Reading an antibody interface, one substitution at a time

The target is the Colicin D immunity protein domain-containing protein from Halogeometricum borinquense.

Target sequence: MENSGRHGNSAGSKKSTCLPQEISENNMAEKTIIKKYINPLQRYTEGEMSASELSTGYLEEFKNESQGFSEETYQILQNMFRKSDAYCEPEIREDVRGSIGEQELLEAATQTIKKLEERLERIDS

Starting antibody Fv, numbered sequentially along each chain: VH: QVQLVQSGAELKKPGSSVKVSCKASGYTFTSHAINWVKQAPGQGLEWIGRIAPRINEAHYNQDFKDKATLTVDKSTNTAYMELSSLRSEDTAVYYCARGTLDGLLDWGQGTLVTVSS VL: DIQMTQSPSTLSASVGDRVTITCKASENIDYYLSWYQQKPGKAPKLLIYGDNKLHTGVPSRFSGSGSGTDFTLTISSLQPDDFATYYCGQRDLKLYTFGQGTKVEVK

Here is the predicted structure of the unmutated complex.
């Protein structure tokens, strides 16, 4: 038996199982998911990836996520999803209400990495 | 064509410091981190740390946290590594390298730092 | 921290031999493993990235394989230009780690 995801993203989860929380059973799978999301965020913050590439890739990855994760991890990833969804390129940014630019996306990615790393440290301890 | 050109060889006395430069060209300086690698005579490669010019953020191998300081000057596309409190075991060739998650793509020619009494 | 252990430390081989070098991580690495070649007096050169992808200009006799904790660099038919020292390298989150190296020398 495994405690698989109980939260979907805005696009809906392909799998969700409502089971009692089993901390030890979820920790190793959750570490793998967290590292998977840190990777593209680090590429973006270090300049290897454009804001458009990150925004598009993050939205697709999160929408297609089938694994369950803790409420804390879900909230961190969902916040970054909202920021990625709000990103607009300079050419159209003034025409889209509530859009954010590259500096705001960079700040969001940086904070998301920090929160995910802090989560990883708690899982390891 | 990516190039990383390092400053010349240094001969230093114990207790002093040295600042090695790495001037980058052929790409957008803020698009990649600059890594620093130590190779002592006859020894393997040892990662010192990296600095991401885009966010002005450095990460260090714990063994070098009290030895090396990494900085960048975005106006000159140059990365710097300062080594403090030099000792004989700091004698090495020091490389800079343009890095990605895919690896250390382009390397400077190396800078020999010799520490002798 | 993740430890990277290469074996063997030194390998004697002849032109035409199949050469295999291994790199083991102390824990599962989900990120990119790279292989580097270094000749005396020269900076290292990237050979393989993403565990098994050839860097531009690298001959097809080089290949990378493995996953998890165990990784292998293979030279299918050793050439004179291939006598060198080889390093694996790996990034995990903020840190980068090299193996200690494998010297491939003339038998």

All structures and binding effects described here are predicted by computation, not measured.

The first variant is VL R91→Y, in CDR-L3, where the arginine forms a salt bridge with target E46. In this variant, the predicted bond with the target is far weaker than in the starting design. No reliable bound arrangement emerges, so there are no new contacts to read. Tyrosine is bulky and uncharged, and the likely problem is that E46 loses a positive partner. The starting sequence remains the working design.

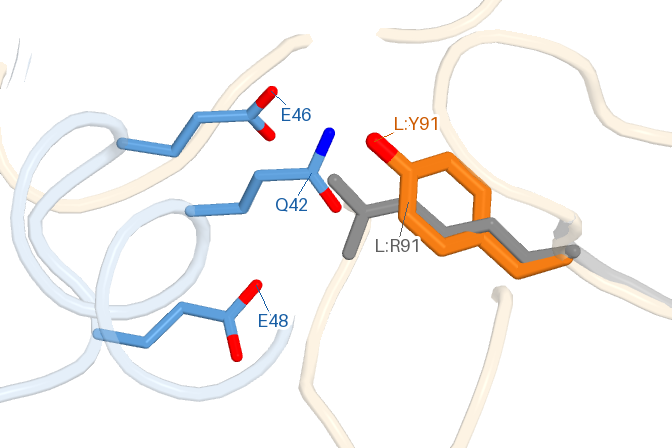
VL R91→Y overlaid on the earlier pose near target Q42, E46 and E48, with the old side chain gray, the new one orange and target residues blue. Only one of the repeated predictions is pictured each time, with dashes for its possible hydrogen bonds; some don't hold up in repeat predictions, and the text doesn't count them.

Next come VH A52→Y and VH G99→R together. A52, in CDR-H2, rests against target E46, and G99, in CDR-H3, just grazes target E48. The pair sharply weakens predicted affinity, and the antibody cannot be placed with confidence. Both substitutions put a large side chain where there was little or none, so crowding is plausible, but either could be responsible. Neither is kept.

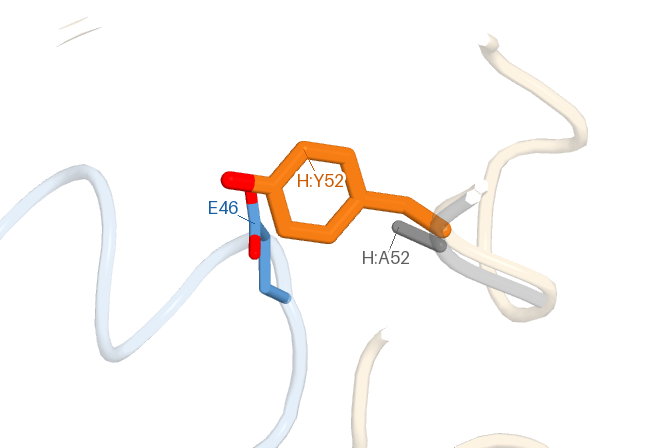
VH A52→Y overlaid on the earlier pose, beside target E46.

Another variant combines VH R54→S with VH L101→P. R54, in CDR-H2, hydrogen-bonds to the backbone of target Y44 and lies against Y44 and E46. L101, in CDR-H3, touches target N39 and R43, and its backbone hydrogen-bonds to E48. Compared with the working design, the predicted outcome is a large loss, with no trustworthy complex to inspect. Serine lacks arginine's reach, and proline has no backbone NH to donate a hydrogen bond. Either could matter, and both are dropped.

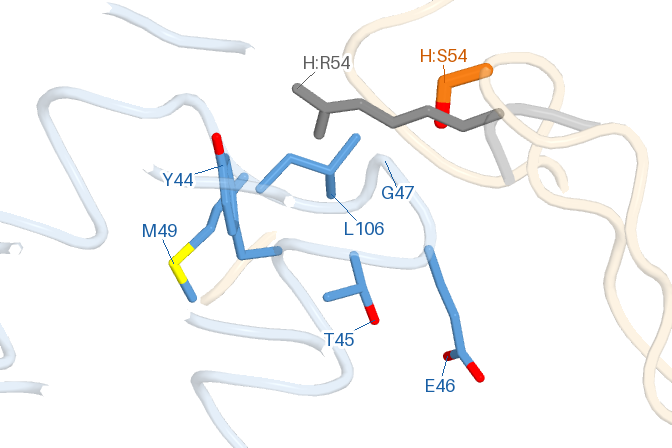
VH R54→S among target Y44, T45, E46, G47, M49 and L106.

VH R54→Y changes that same arginine alone, the one bonded to the backbone of target Y44. Predicted affinity shows a steep decline from the working design, and again the binding geometry is uncertain. Tyrosine is large too, so bulk alone seems insufficient. The site probably favors arginine's flexible reach and its positive, hydrogen-bonding tip, and R54 stays.

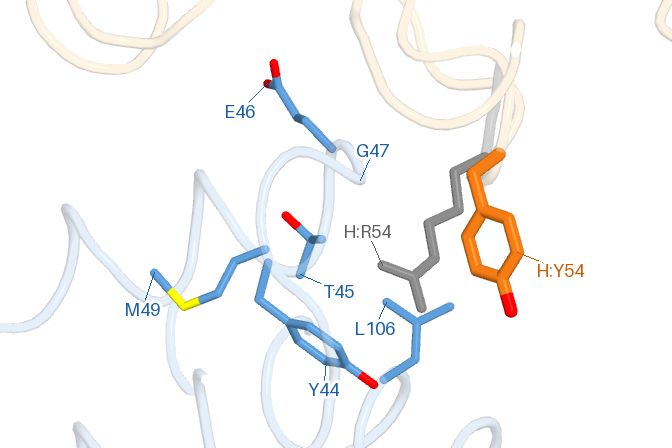
VH R54→Y overlaid on the earlier pose, near target Y44 through G47, M49 and L106.

VH R54→K puts the other long, positive side chain at this contact with target Y44 and E46. Here the modelled bond is weaker than in the working design, though the drop is smaller than with tyrosine. Lysine only brushes target Y44, T45, G47 and M49, and the hydrogen bond disappears. Charge may preserve part of the interaction, but lysine's amine apparently cannot replace arginine's broad, flat guanidinium group. Arginine is retained.

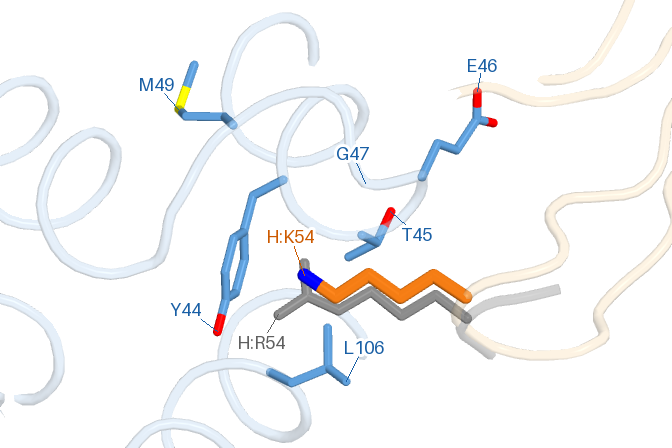
VH R54→K with target Y44 through G47, M49 and L106.

In CDR-L3, VL K94→T replaces a lysine that forms a salt bridge with target E117. The substitution improves predicted affinity. Threonine makes only glancing contact with target Q42 and E117, but elsewhere VH R54 gains a hydrogen bond to the backbone of target M49, and VH L101 now meets target Q42. Perhaps the shorter side chain lets the antibody settle more closely. An exposed salt bridge can be worth little, since pairing costs both partners water and freedom of movement. This variant becomes the working design.

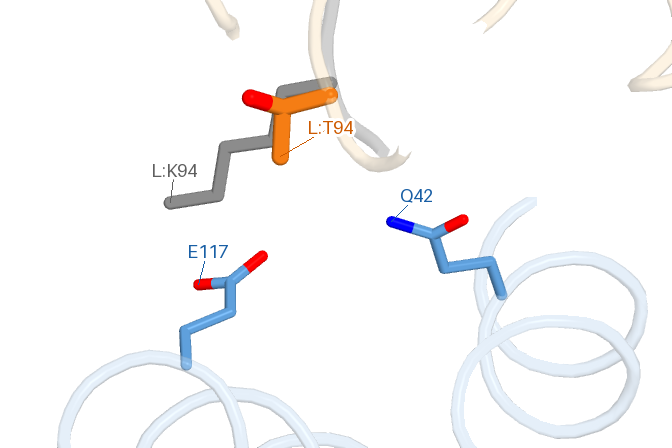
VL K94→T beside target Q42 and E117.

VL Y31→N alters CDR-L1, where the tyrosine hydrogen-bonds to the backbone of target K35 and leans on N39. Against the working design, the computed outcome is a loss. Asparagine makes no lasting contact with the target. VL D30 also loses its salt bridge and packing with target K35, and VH L101 loses target Q42. The ring probably both spans the gap to the target helix and steadies neighboring contacts, so Y31 stays.

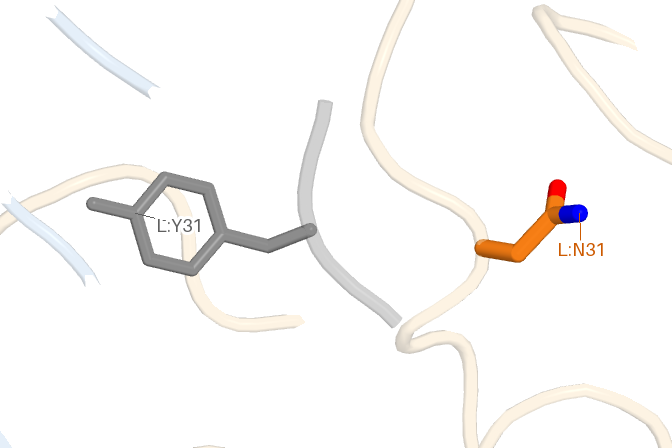
VL Y31→N with the old binder overlaid on the new pose and no target residue close enough to draw.

VH L101→V changes the leucine that now touches target N39, Q42 and R43 and bonds through its backbone to E48. Predicted affinity declines from the working design. Valine keeps R43 and the backbone bond but loses N39 and Q42. Meanwhile VH R54 picks up contact with target L106 and gives up its bond to M49. One carbon shorter than leucine, valine likely covers too little of this helical surface, and it is not adopted.

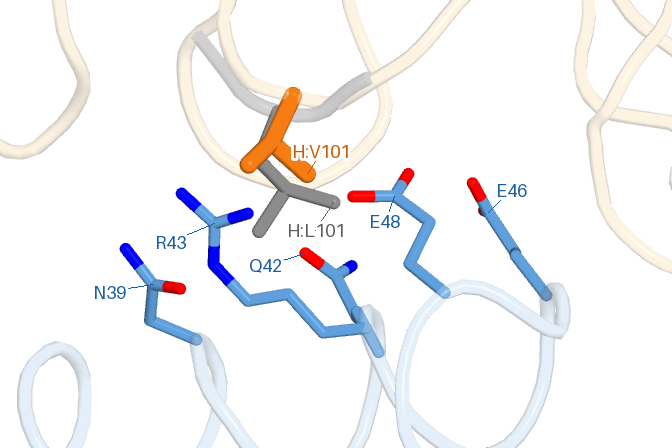
VH L101→V with target N39, Q42, R43, E46 and E48.

One position earlier, VH T100→I replaces a threonine that sits against target E48. In this variant, the predicted bond is stronger than in the working design. Isoleucine still touches E48, and the contact changes lie elsewhere. VH R54 meets target L106, and VL Y31 gains hydrogen bonds to target Q42 and the backbone of N39, while VL R91 loses one to Q42. Glutamate has a nonpolar stem, which isoleucine may cover better, though the cause of the distant changes is unclear. I100 joins T94 in the working design.

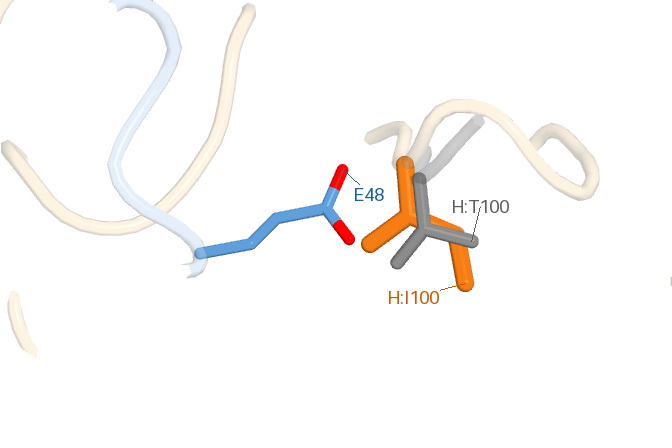
VH T100→I beside target E48.

VL R91→L returns to the CDR-L3 arginine paired with target E46. The substitution greatly weakens predicted affinity and leaves no dependable picture of the complex. An aromatic and an aliphatic replacement have now fared alike, which points to the missing salt bridge more than to one awkward shape. Compare VL K94, whose salt bridge was dispensable: each charge pair has to be judged in its own setting. R91 stays.

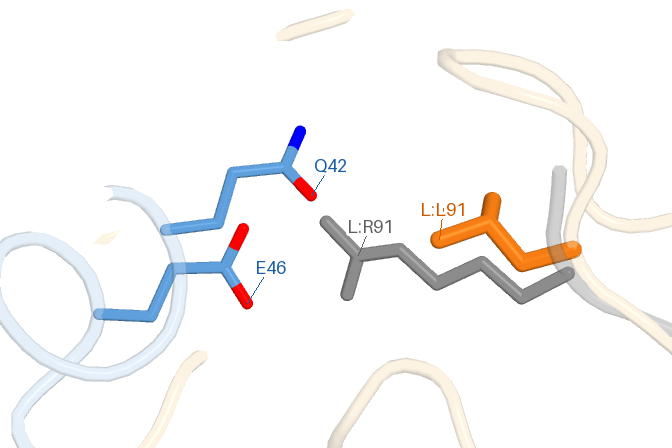
VL R91→L overlaid on the earlier pose, near target Q42 and E46.

VL L33→V and VL L93→V arrive together. L33, in CDR-L1, has no persistent target contact. L93, in CDR-L3, nestles against target K35 and I38, and its backbone hydrogen-bonds to Q42. Relative to the working design, the predicted outcome is a gain. V93 keeps those contacts and adds one with target E117, while V33 stays out of contact. The compact valine may fit better between the target's helices, but V33 could also help by adjusting its loop, so neither gets sole credit. Both are carried forward.

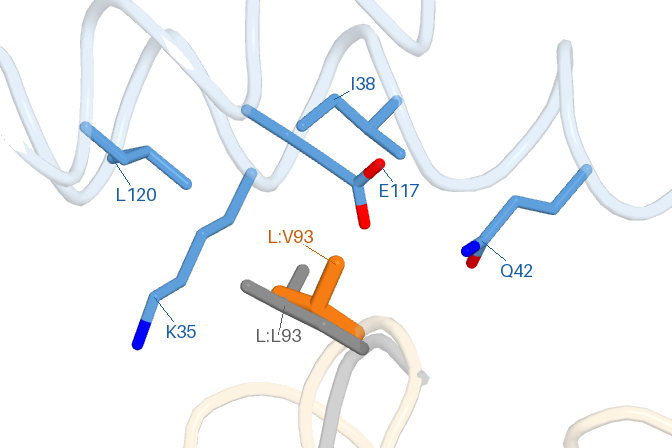
VL L93→V among target K35, I38, Q42, E117 and L120.

The next variant pairs VH L101→I with VL D30→E. The leucine covers target N39, Q42 and R43, and the CDR-L1 aspartate lies against target K35 in a salt bridge. Predicted affinity shows no real departure from the working design. I101 loses N39 but keeps Q42, R43 and the backbone bond to E48. E30 still touches K35, trading the salt bridge for packing and a hydrogen bond with target T32. The substitutions may each be neutral or may offset one another. Neither is kept.

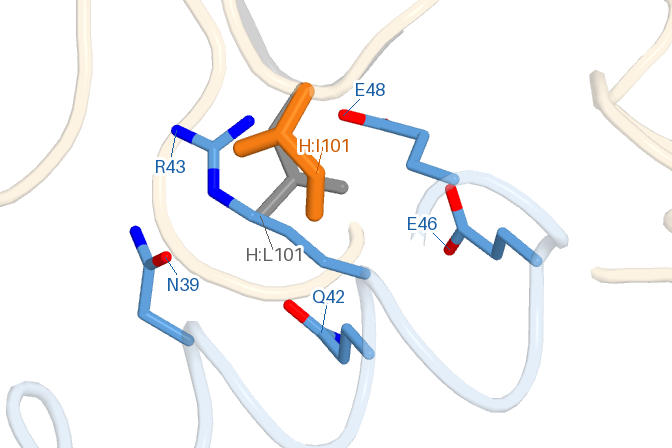
VH L101→I with target N39, Q42, R43, E46 and E48.

VH L101→I is also tried with VH H32→G. The leucine has the same contacts as before, and the histidine, in CDR-H1, only skims target E46. The modelled bond is about as strong as in the working design. G32 forms a backbone-to-backbone hydrogen bond with E46, I101 again loses N39, and VH R54 gains contact with target T45. VL Y31 loses its packing against target Q42, and VL Y32 its hydrogen bond to target N39. Gains and losses plausibly cancel. Isoleucine's hold on Q42 may explain why both variants containing it fare better than valine did. The working design is unchanged.

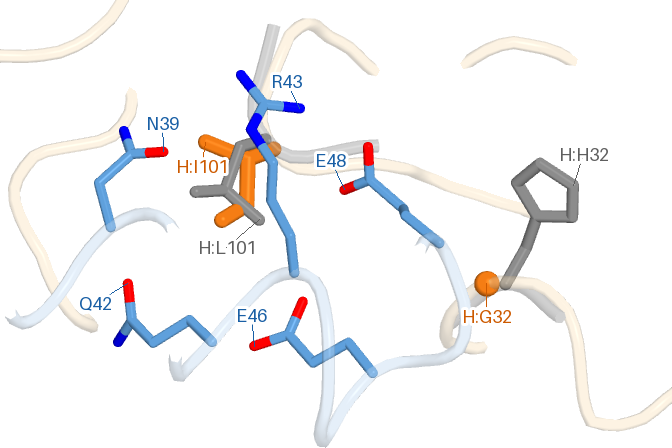
VH L101→I and VH H32→G, with target N39, Q42, R43, E46 and E48.

VL H55→Y changes a CDR-L2 histidine that has no sustained contact with the target. It leaves predicted affinity essentially as is. Tyrosine does not engage the target either, which probably explains the lack of effect, and it is not carried forward.

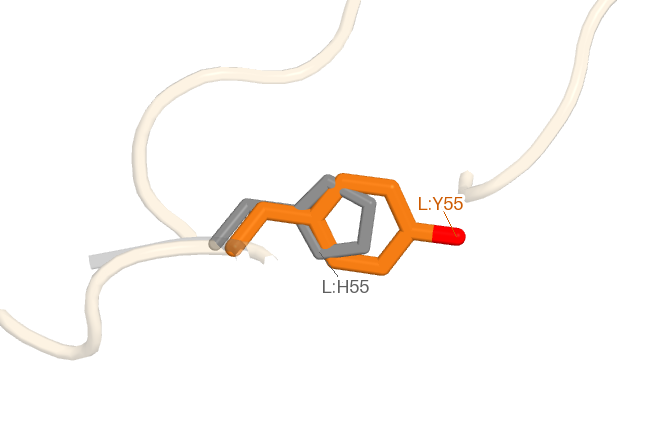
VL H55→Y, with no target residue close enough to draw.

The best design overall therefore carries VH T100→I and VL L33→V, L93→V and K94→T. Its predicted binding is far better than the starting design's, and its interface is modelled with confidence.

Final sequence: VH: QVQLVQSGAELKKPGSSVKVSCKASGYTFTSHAINWVKQAPGQGLEWIGRIAPRINEAHYNQDFKDKATLTVDKSTNTAYMELSSLRSEDTAVYYCARGILDGLLDWGQGTLVTVSS VL: DIQMTQSPSTLSASVGDRVTITCKASENIDYYVSWYQQKPGKAPKLLIYGDNKLHTGVPSRFSGSGSGTDFTLTISSLQPDDFATYYCGQRDVTLYTFGQGTKVEVK

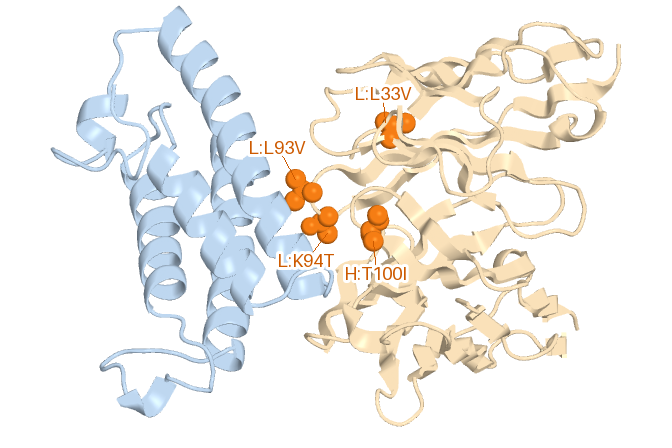
The whole final complex, with the target pale blue, the binder pale orange and the side chains that differ from the start as orange spheres.

The predictions favor a binder that grips the target's helix from K35 to E46 and the loop just after it. Target E46 wants positive partners: VL R91, and VH R50, which was never varied. The backbone at target Y44 and M49 is best served by arginine at VH 54. Target N39, Q42 and R43 favor a leucine-sized hydrophobic side chain at VH 101, with tyrosine at VL 31 covering K35, N39 and Q42. Isoleucine at VH 100 suits target E48. Near target I38 and E117, compact residues do well: threonine at VL 94, which hydrogen-bonds to E117 in the final model, and valine at VL 93, tested only alongside VL V33. Salt bridges from VH D102 to target R43 and from VL D92 to target K35 complete the interface, though their worth is untested.

The predictions argue against uncharged replacements for VL R91, against replacing VH R54 even with lysine, and against shortening VL Y31 or VH L101. They also disfavor enlarging VH A52 and G99 together, and pairing proline at VH 101 with serine at VH 54.